Engineer: A tyrosine sits on a helix at the centre of this site, between a methionine and an aspartate. The target is a response regulator receiver domain-containing protein from Pelagibacterium, possibly just one domain of it.

Target sequence: MDVSAGMLAGKRVLVVEDEVMIAYDVAASLTEAGALVVGPCTTVEQAYTVAQTEEIDVALLDVDVAGREVFPVAEVLDRRRIAFMFYTGRPQRERLTADFAHAPVCTKPVRLETLVEALAVLARVPA

Starting minibinder, 82 residues: SPKFKYVGFAANLTKKQLKKMVKEIKDRLKKASEGSRELKKLQFLIGVFKINGLIPPIPPDKDLSKKEMKKLLEKALKVLDQ

Backbone model:
Amino acid sequence: MDVSAGMLAGKRVLVVEDEVMIAYDVAASLTEAGALVVGPCTTVEQAYTVAQTEEIDVALLDVDVAGREVFPVAEVLDRRRIAFMFYTGRPQRERLTADFAHAPVCTKPVRLETLVEALAVLARVPA
Amino acid sequence: SPKFKYVGFAANLTKKQLKKMVKEIKDRLKKASEGSRELKKLQFLIGVFKINGLIPPIPPDKDLSKKEMKKLLEKALKVLDQ
Repeated sequence: MDVSAGMLAGKRVLVVEDEVMIAYDVAASLTEAGALVVGPCTTVEQAYTVAQTEEIDVALLDVDVAGREVFPVAEVLDRRRIAFMFYTGRPQRERLTADFAHAPVCTKPVRLETLVEALAVLARVPA
Repeated sequence: SPKFKYVGFAANLTKKQLKKMVKEIKDRLKKASEGSRELKKLQFLIGVFKINGLIPPIPPDKDLSKKEMKKLLEKALKVLDQ
């Protein structure tokens, strides 16, 4: 039984991740949960444009994306009052605790079901 | 609702990224059991190659076998090598 089914029904979820297999494994799990995946975006430039222009209910952001940090994207999402969380292998970053303490951080690796559950909570909580 | 509403981003993957995906899916396919959740996930990932024009549309109402998926991956690789 897939207990995550429908948890993100109709929610638009931005995914920013430069490792293509990770990005699409995440997208598969989100889609199984009923989400409409925005992206996946594999560069900060692509993600920045998407974060400014698209309908997004919640976002999942890797901190390091193709040699760049995702924080400009996170700043846009904050200004738009779009909830997000970080999913990263390098969680010890000053910016995460200094500027983005309000956003959950999930350290890689974690079960994709755990990510889906966390995103579903964020998508239902007003920013 | 379409699973990849923003198809353009999925269609913008490079040949290098797509070849890497083919290799990794093939490796995982070898280990996956028929009828497993992993096999279903791999079938979903193969949909990226349809979006990128590398394989033909597949009937959406059937679970593909490992053999069928392997054939689709070889088709995708042939197109990528052109």

Analyst: That tyrosine is the target's Y24. All structures and changes in binding here are predictions, not measurements. Each design makes swaps in the running best binder and replaces it only if superior.

Engineer: How do E24S and R28L fare, both in the binder's second helix?

Analyst: The design is inferior by the score. E24 lies against the target's M21, and R28 forms a salt bridge with its D25. The new complex cannot be placed reliably. Leucine cannot pair with an acid, but either swap could be responsible.

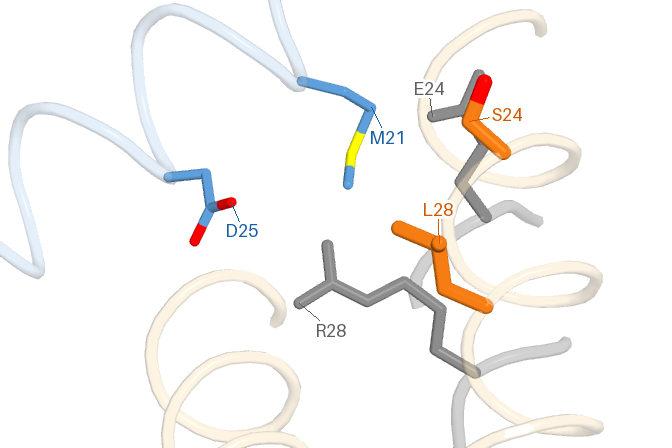
E24S and R28L near target M21 and D25, with old side chains gray, new ones orange and target residues blue. Each close-up shows one of several predicted models, with close polar atoms joined by dashes; some don't hold up in repeat predictions, and the text doesn't count them.

Engineer: And Q17E with E24M, in the same helix?

Analyst: By the score, that is inferior. Q17 rests on the target's V20, and E24 on its M21. Adding a charge beside valine may be costly, though the new pose is too uncertain to tell.

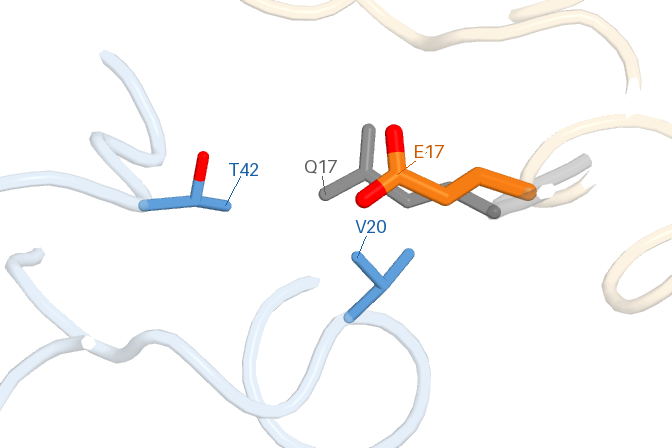
Q17E with target V20 and T42.

Engineer: What about Y6H in the opening loop, with A10F in the first helix?

Analyst: The pair is inferior by the score. Y6 covers the target's V38, while A10 only grazes its Y24. No dependable pose emerges, so crowding by phenylalanine is just a possibility.

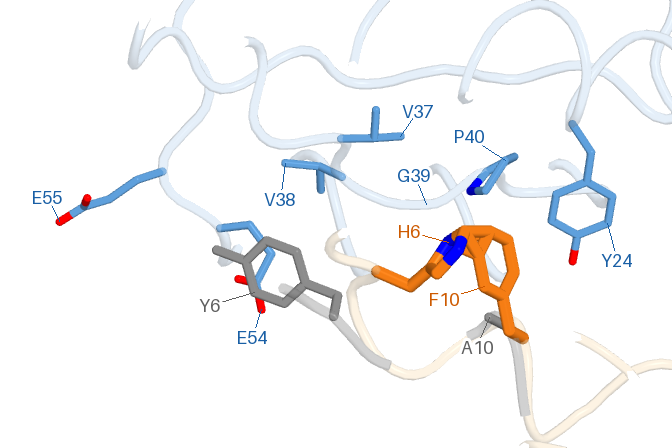
Y6H and A10F with target Y24, V38 and their neighbours.

Engineer: F4I alone, in that loop?

Analyst: It is level by the score, and F4 stays. The phenylalanine has no lasting target contact here, so there may be little to lose, although isoleucine's placement is uncertain.

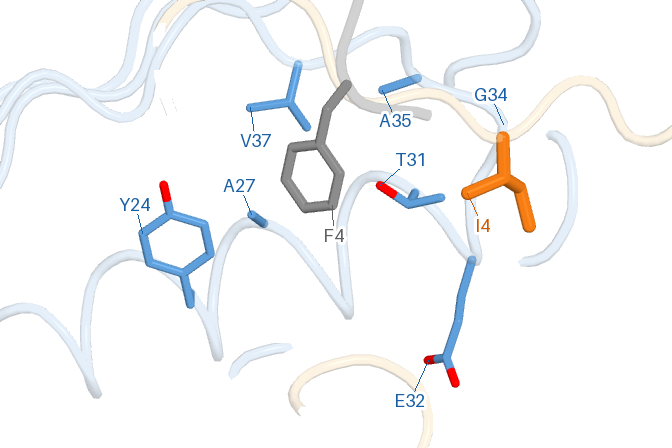
F4I laid onto the earlier pose, near target T31, A35 and V37.

Engineer: What does A10P do?

Analyst: It makes the design inferior by the score, with no trustworthy pose. Alanine fits at the edge of the target's Y24. Proline lacks a backbone hydrogen-bond donor and may distort this helix.

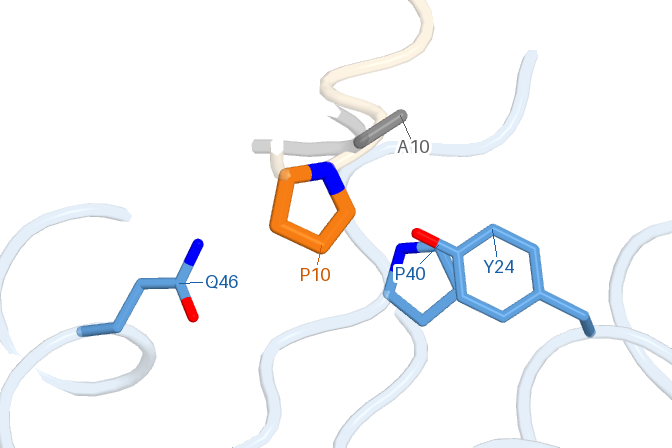
A10P with target Y24, P40 and Q46.

Engineer: Take two tryptophans, K5W in the loop and Q17W in the second helix.

Analyst: Together they are inferior by the score. K5 brushes the target's V37, and Q17 leans on its V20. The rings may be too bulky, but their positions are unresolved.

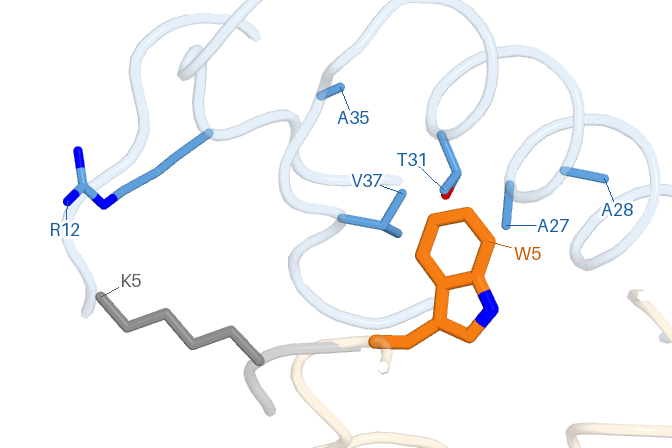
K5W laid onto the earlier pose, near target R12, T31 and V37.

Engineer: And L13A, between the first two helices?

Analyst: That swap is inferior by the score. Leucine reaches the target's V20, and alanine probably gives up that nonpolar contact, though the prediction settles on no clear arrangement.

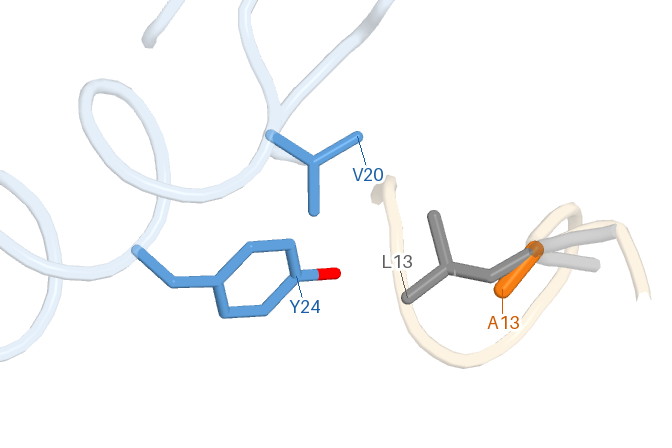
L13A laid onto the earlier pose, with target V20 and Y24.

Engineer: How about Y6R with M21R, in the second helix?

Analyst: The result is inferior by the score. Binder Y6 meets target V38, and binder M21 nestles against target V20 and M21. Charges may sit poorly on these greasy surfaces, but no firm pose confirms it.

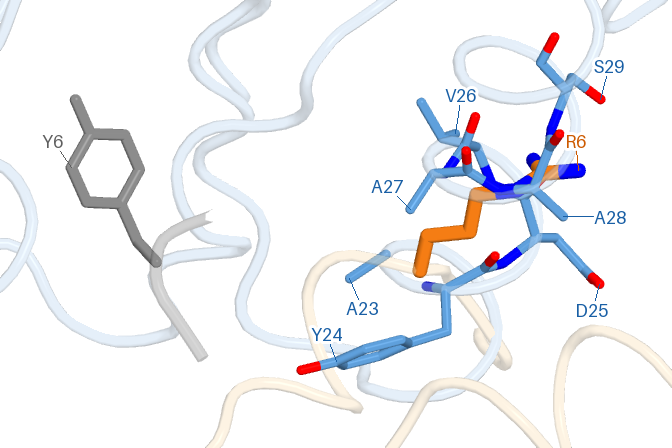
Y6R laid onto the earlier pose, near target Y24, D25 and A28.

Engineer: What happens with K41H, in the third helix?

Analyst: It is superior by the score and becomes the running best. Lysine forms a salt bridge with the target's D25 and lies against D25 and A28. Histidine keeps that packing and hydrogen-bonds to D25 instead, while binder F9 gains contact with target C41. A compact polar ring seems to suit this spot better than a flexible charge.

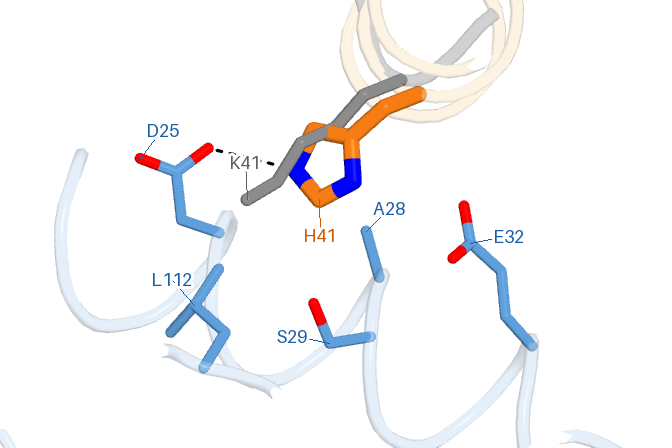
K41H with target D25, A28, S29, E32 and L112.

Engineer: Then M21F with R37Q, in the third helix?

Analyst: By the score, the design is inferior. Phenylalanine touches the target's V20, M21 and Y24, as methionine now does. Glutamine trades arginine's salt bridge with target D2 for a hydrogen bond to E32. Binder H41 also gains contacts with target S29 and E32, evidently without compensating.

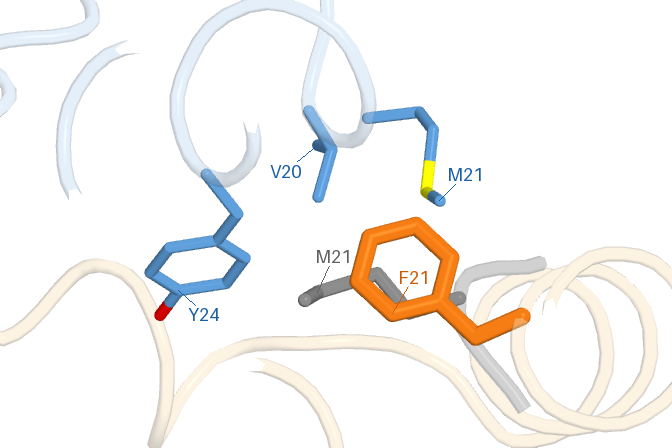
M21F with target V20, M21 and Y24.

Engineer: R37E and L45P, both in the third helix?

Analyst: That design is far inferior by the score and cannot be positioned confidently. Glutamate puts like charges where R37 pairs with the target's D2. Proline may kink the helix where L45 presses on the target's Y24 and D25. Either could be damaging.

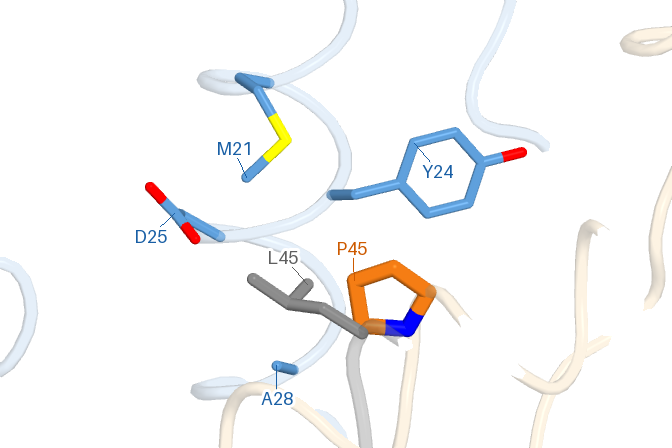
L45P with target M21, Y24, D25 and A28.

Engineer: Where do A10R and H41M land?

Analyst: They are far inferior by the score, with no convincing pose. A10 now sits against the target's Y24, where arginine may not fit. Methionine cannot reproduce histidine's hydrogen bond to the target's D25.

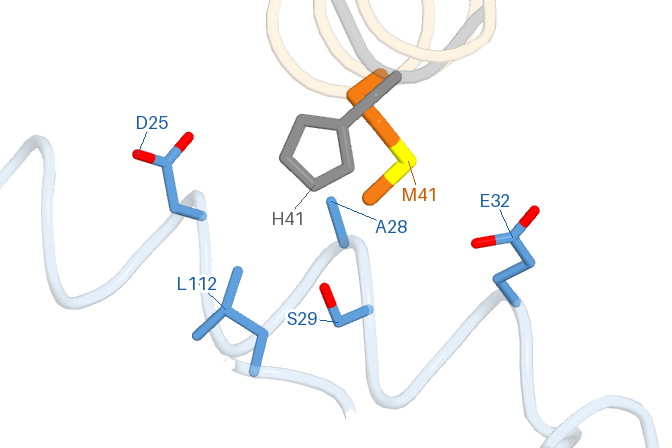
H41M with target D25, A28, S29, E32 and L112.

Engineer: And M21F by itself?

Analyst: Alone, too, it is inferior by the score. The ring keeps methionine's three partners, but other contacts move. Binder F9 leaves target C41 and V50 for Y24, P40 and T42, and binder L13 loses target Y24. I infer that flexible methionine lets the surrounding interface settle better.

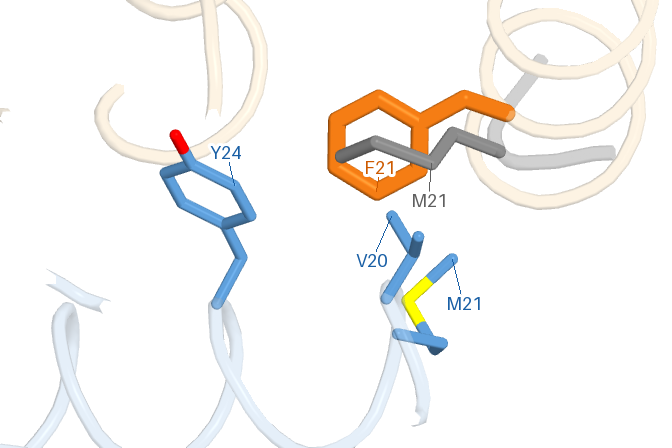
M21F with target V20, M21 and Y24.

Engineer: What about A11S in the first helix, with I51Y in the third?

Analyst: The pair is superior by the score, and both carry forward. Neither position touches the target consistently, before or after, so the contacts do not explain the gain.

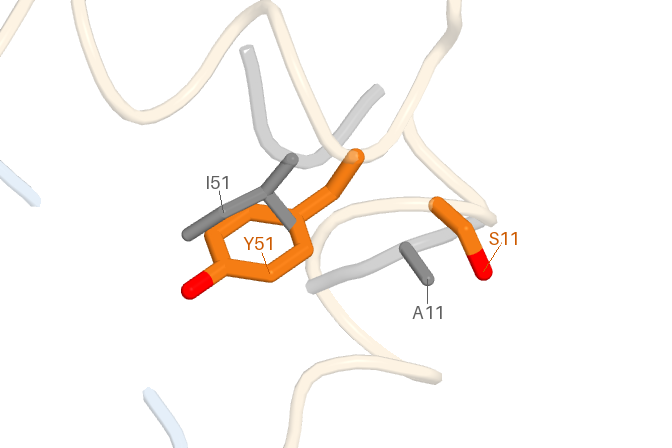
A11S and I51Y, with no target residue close enough to draw.

Engineer: How does Y6S do with M21Y?

Analyst: By the score, it is far inferior. Binder Y6 now lies across target V38, G39 and E54, and binder M21 against target V20, M21 and Y24. The new pose is unreliable. Tyrosine may share phenylalanine's difficulty at position 21, but serine's part is unknown.

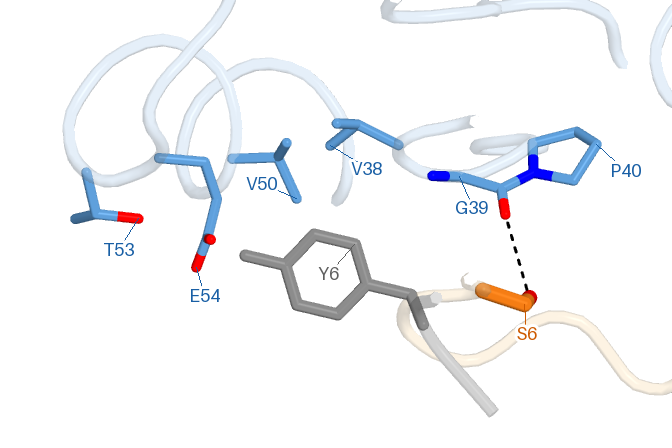
Y6S with target V38, G39, E54 and their neighbours.

Engineer: K3R near the binder's N-terminus, with L45E?

Analyst: This combination is far inferior by the score and has no settled pose. K3 makes no regular target contact, whereas L45 covers the target's Y24 and D25. Replacing nonpolar packing with an acid beside D25 is the likelier cause, though it is not isolated.

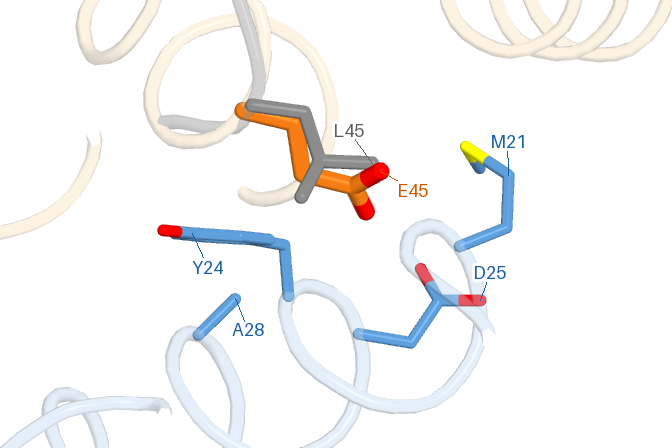
L45E laid onto the earlier pose, with target M21, Y24, D25 and A28.

Engineer: And Y6N with K20I, in the second helix?

Analyst: The design is superior by the score and takes over as the running best. Asparagine exchanges tyrosine's packing for hydrogen bonds to the target's T31 and V37 backbone, and binder F4 comes onto target V38. Isoleucine gives up lysine's salt bridge with target E19 and only skims V20 and M21. The amide may anchor the loop along the target's strand, but neither swap can take sole credit.

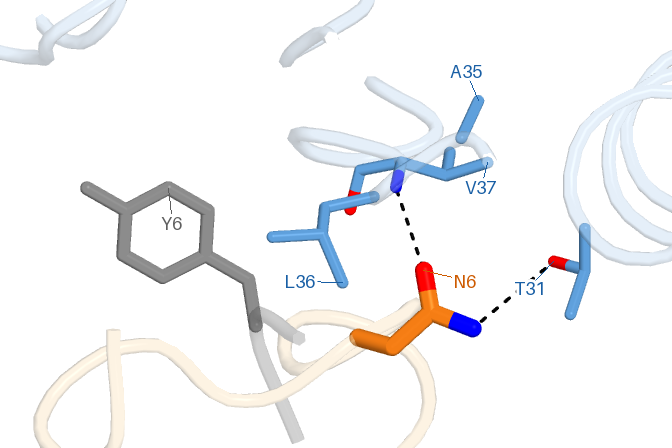
Y6N with target T31, A35, L36 and V37, the old binder laid onto the new pose.

Engineer: What does F4I do here, alongside F44M in the third helix?

Analyst: The two are far inferior by the score. F4 now rests on the target's R12, L36 and V38, while isoleucine merely brushes R12 and E54. F44 covers target A27, A28 and T31, and methionine shifts from A27 toward E32. Binder V7 gains target G39, but F9 loses it, and both N6 hydrogen bonds disappear. The earlier tie for F4I does not clear it, since F4 had no steady partners then.

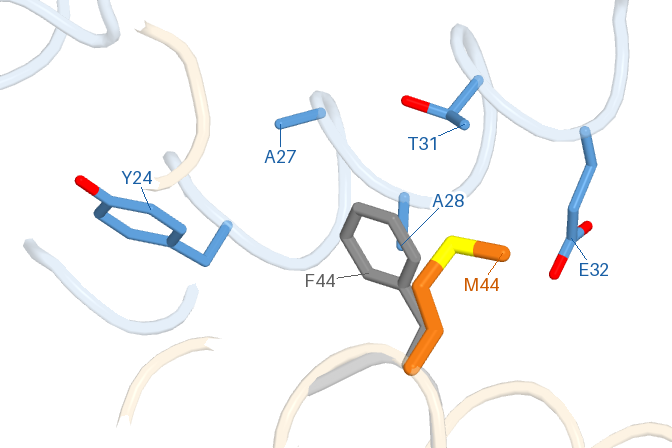
F44M with target Y24, A27, A28, T31 and E32.

Engineer: And F9T in the first helix, with I20Q?

Analyst: That is inferior by the score. F9 spans the target's G39, C41, Q46 and V50. Threonine hydrogen-bonds to the target backbone at G39 and P40 but loses C41 and V50. Glutamine, like isoleucine, makes only glancing contact. The N6 hydrogen bonds and F4's contact with target V38 also go, suggesting the large ring helps seat the loop.

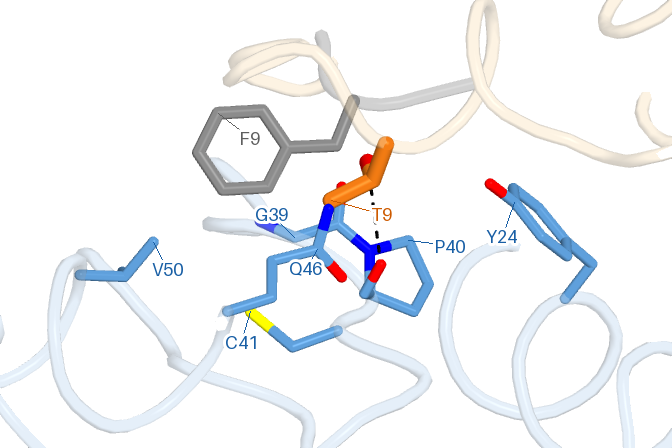
F9T with target Y24, G39, P40, C41, Q46 and V50.

Engineer: Which design is best overall?

Analyst: The one carrying Y6N, A11S, K20I, K41H and I51Y. It is far superior to the start by the score, with a confidently predicted interface.

Final sequence: SPKFKNVGFASNLTKKQLKIMVKEIKDRLKKASEGSRELKHLQFLIGVFKYNGLIPPIPPDKDLSKKEMKKLLEKALKVLDQ

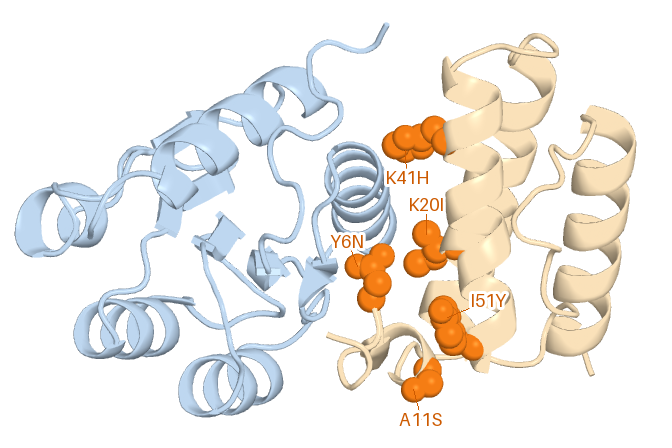
The whole final complex, with the target pale blue, the binder pale orange and the changed side chains as orange spheres.

Engineer: So what does this target want from a binder?

Analyst: The predictions favor nonpolar side chains around the target's Y24, supplied by a small A10 and by L13, M21, L45 and V48. Binder M21 also meets the target's V20 and M21, helped by Q17, E24 and I25. Binder rings at F4, F9 and F44 cover the target's V38, V50 and A28 regions.

They also favor well-placed polar partners. Binder H41 and R28 engage target D25, and R37 finds an acid, E113 in the final model. Binder N6 hydrogen-bonds to target T31 and V37, beside a backbone bond from V7 to V37.

They disfavor proline at binder position 10, a shortened side chain at 13 and a ring at 21. On weaker evidence from paired swaps, they also count against charge or proline at 45, an acid at 37, and removing the rings at 4, 9 and 44.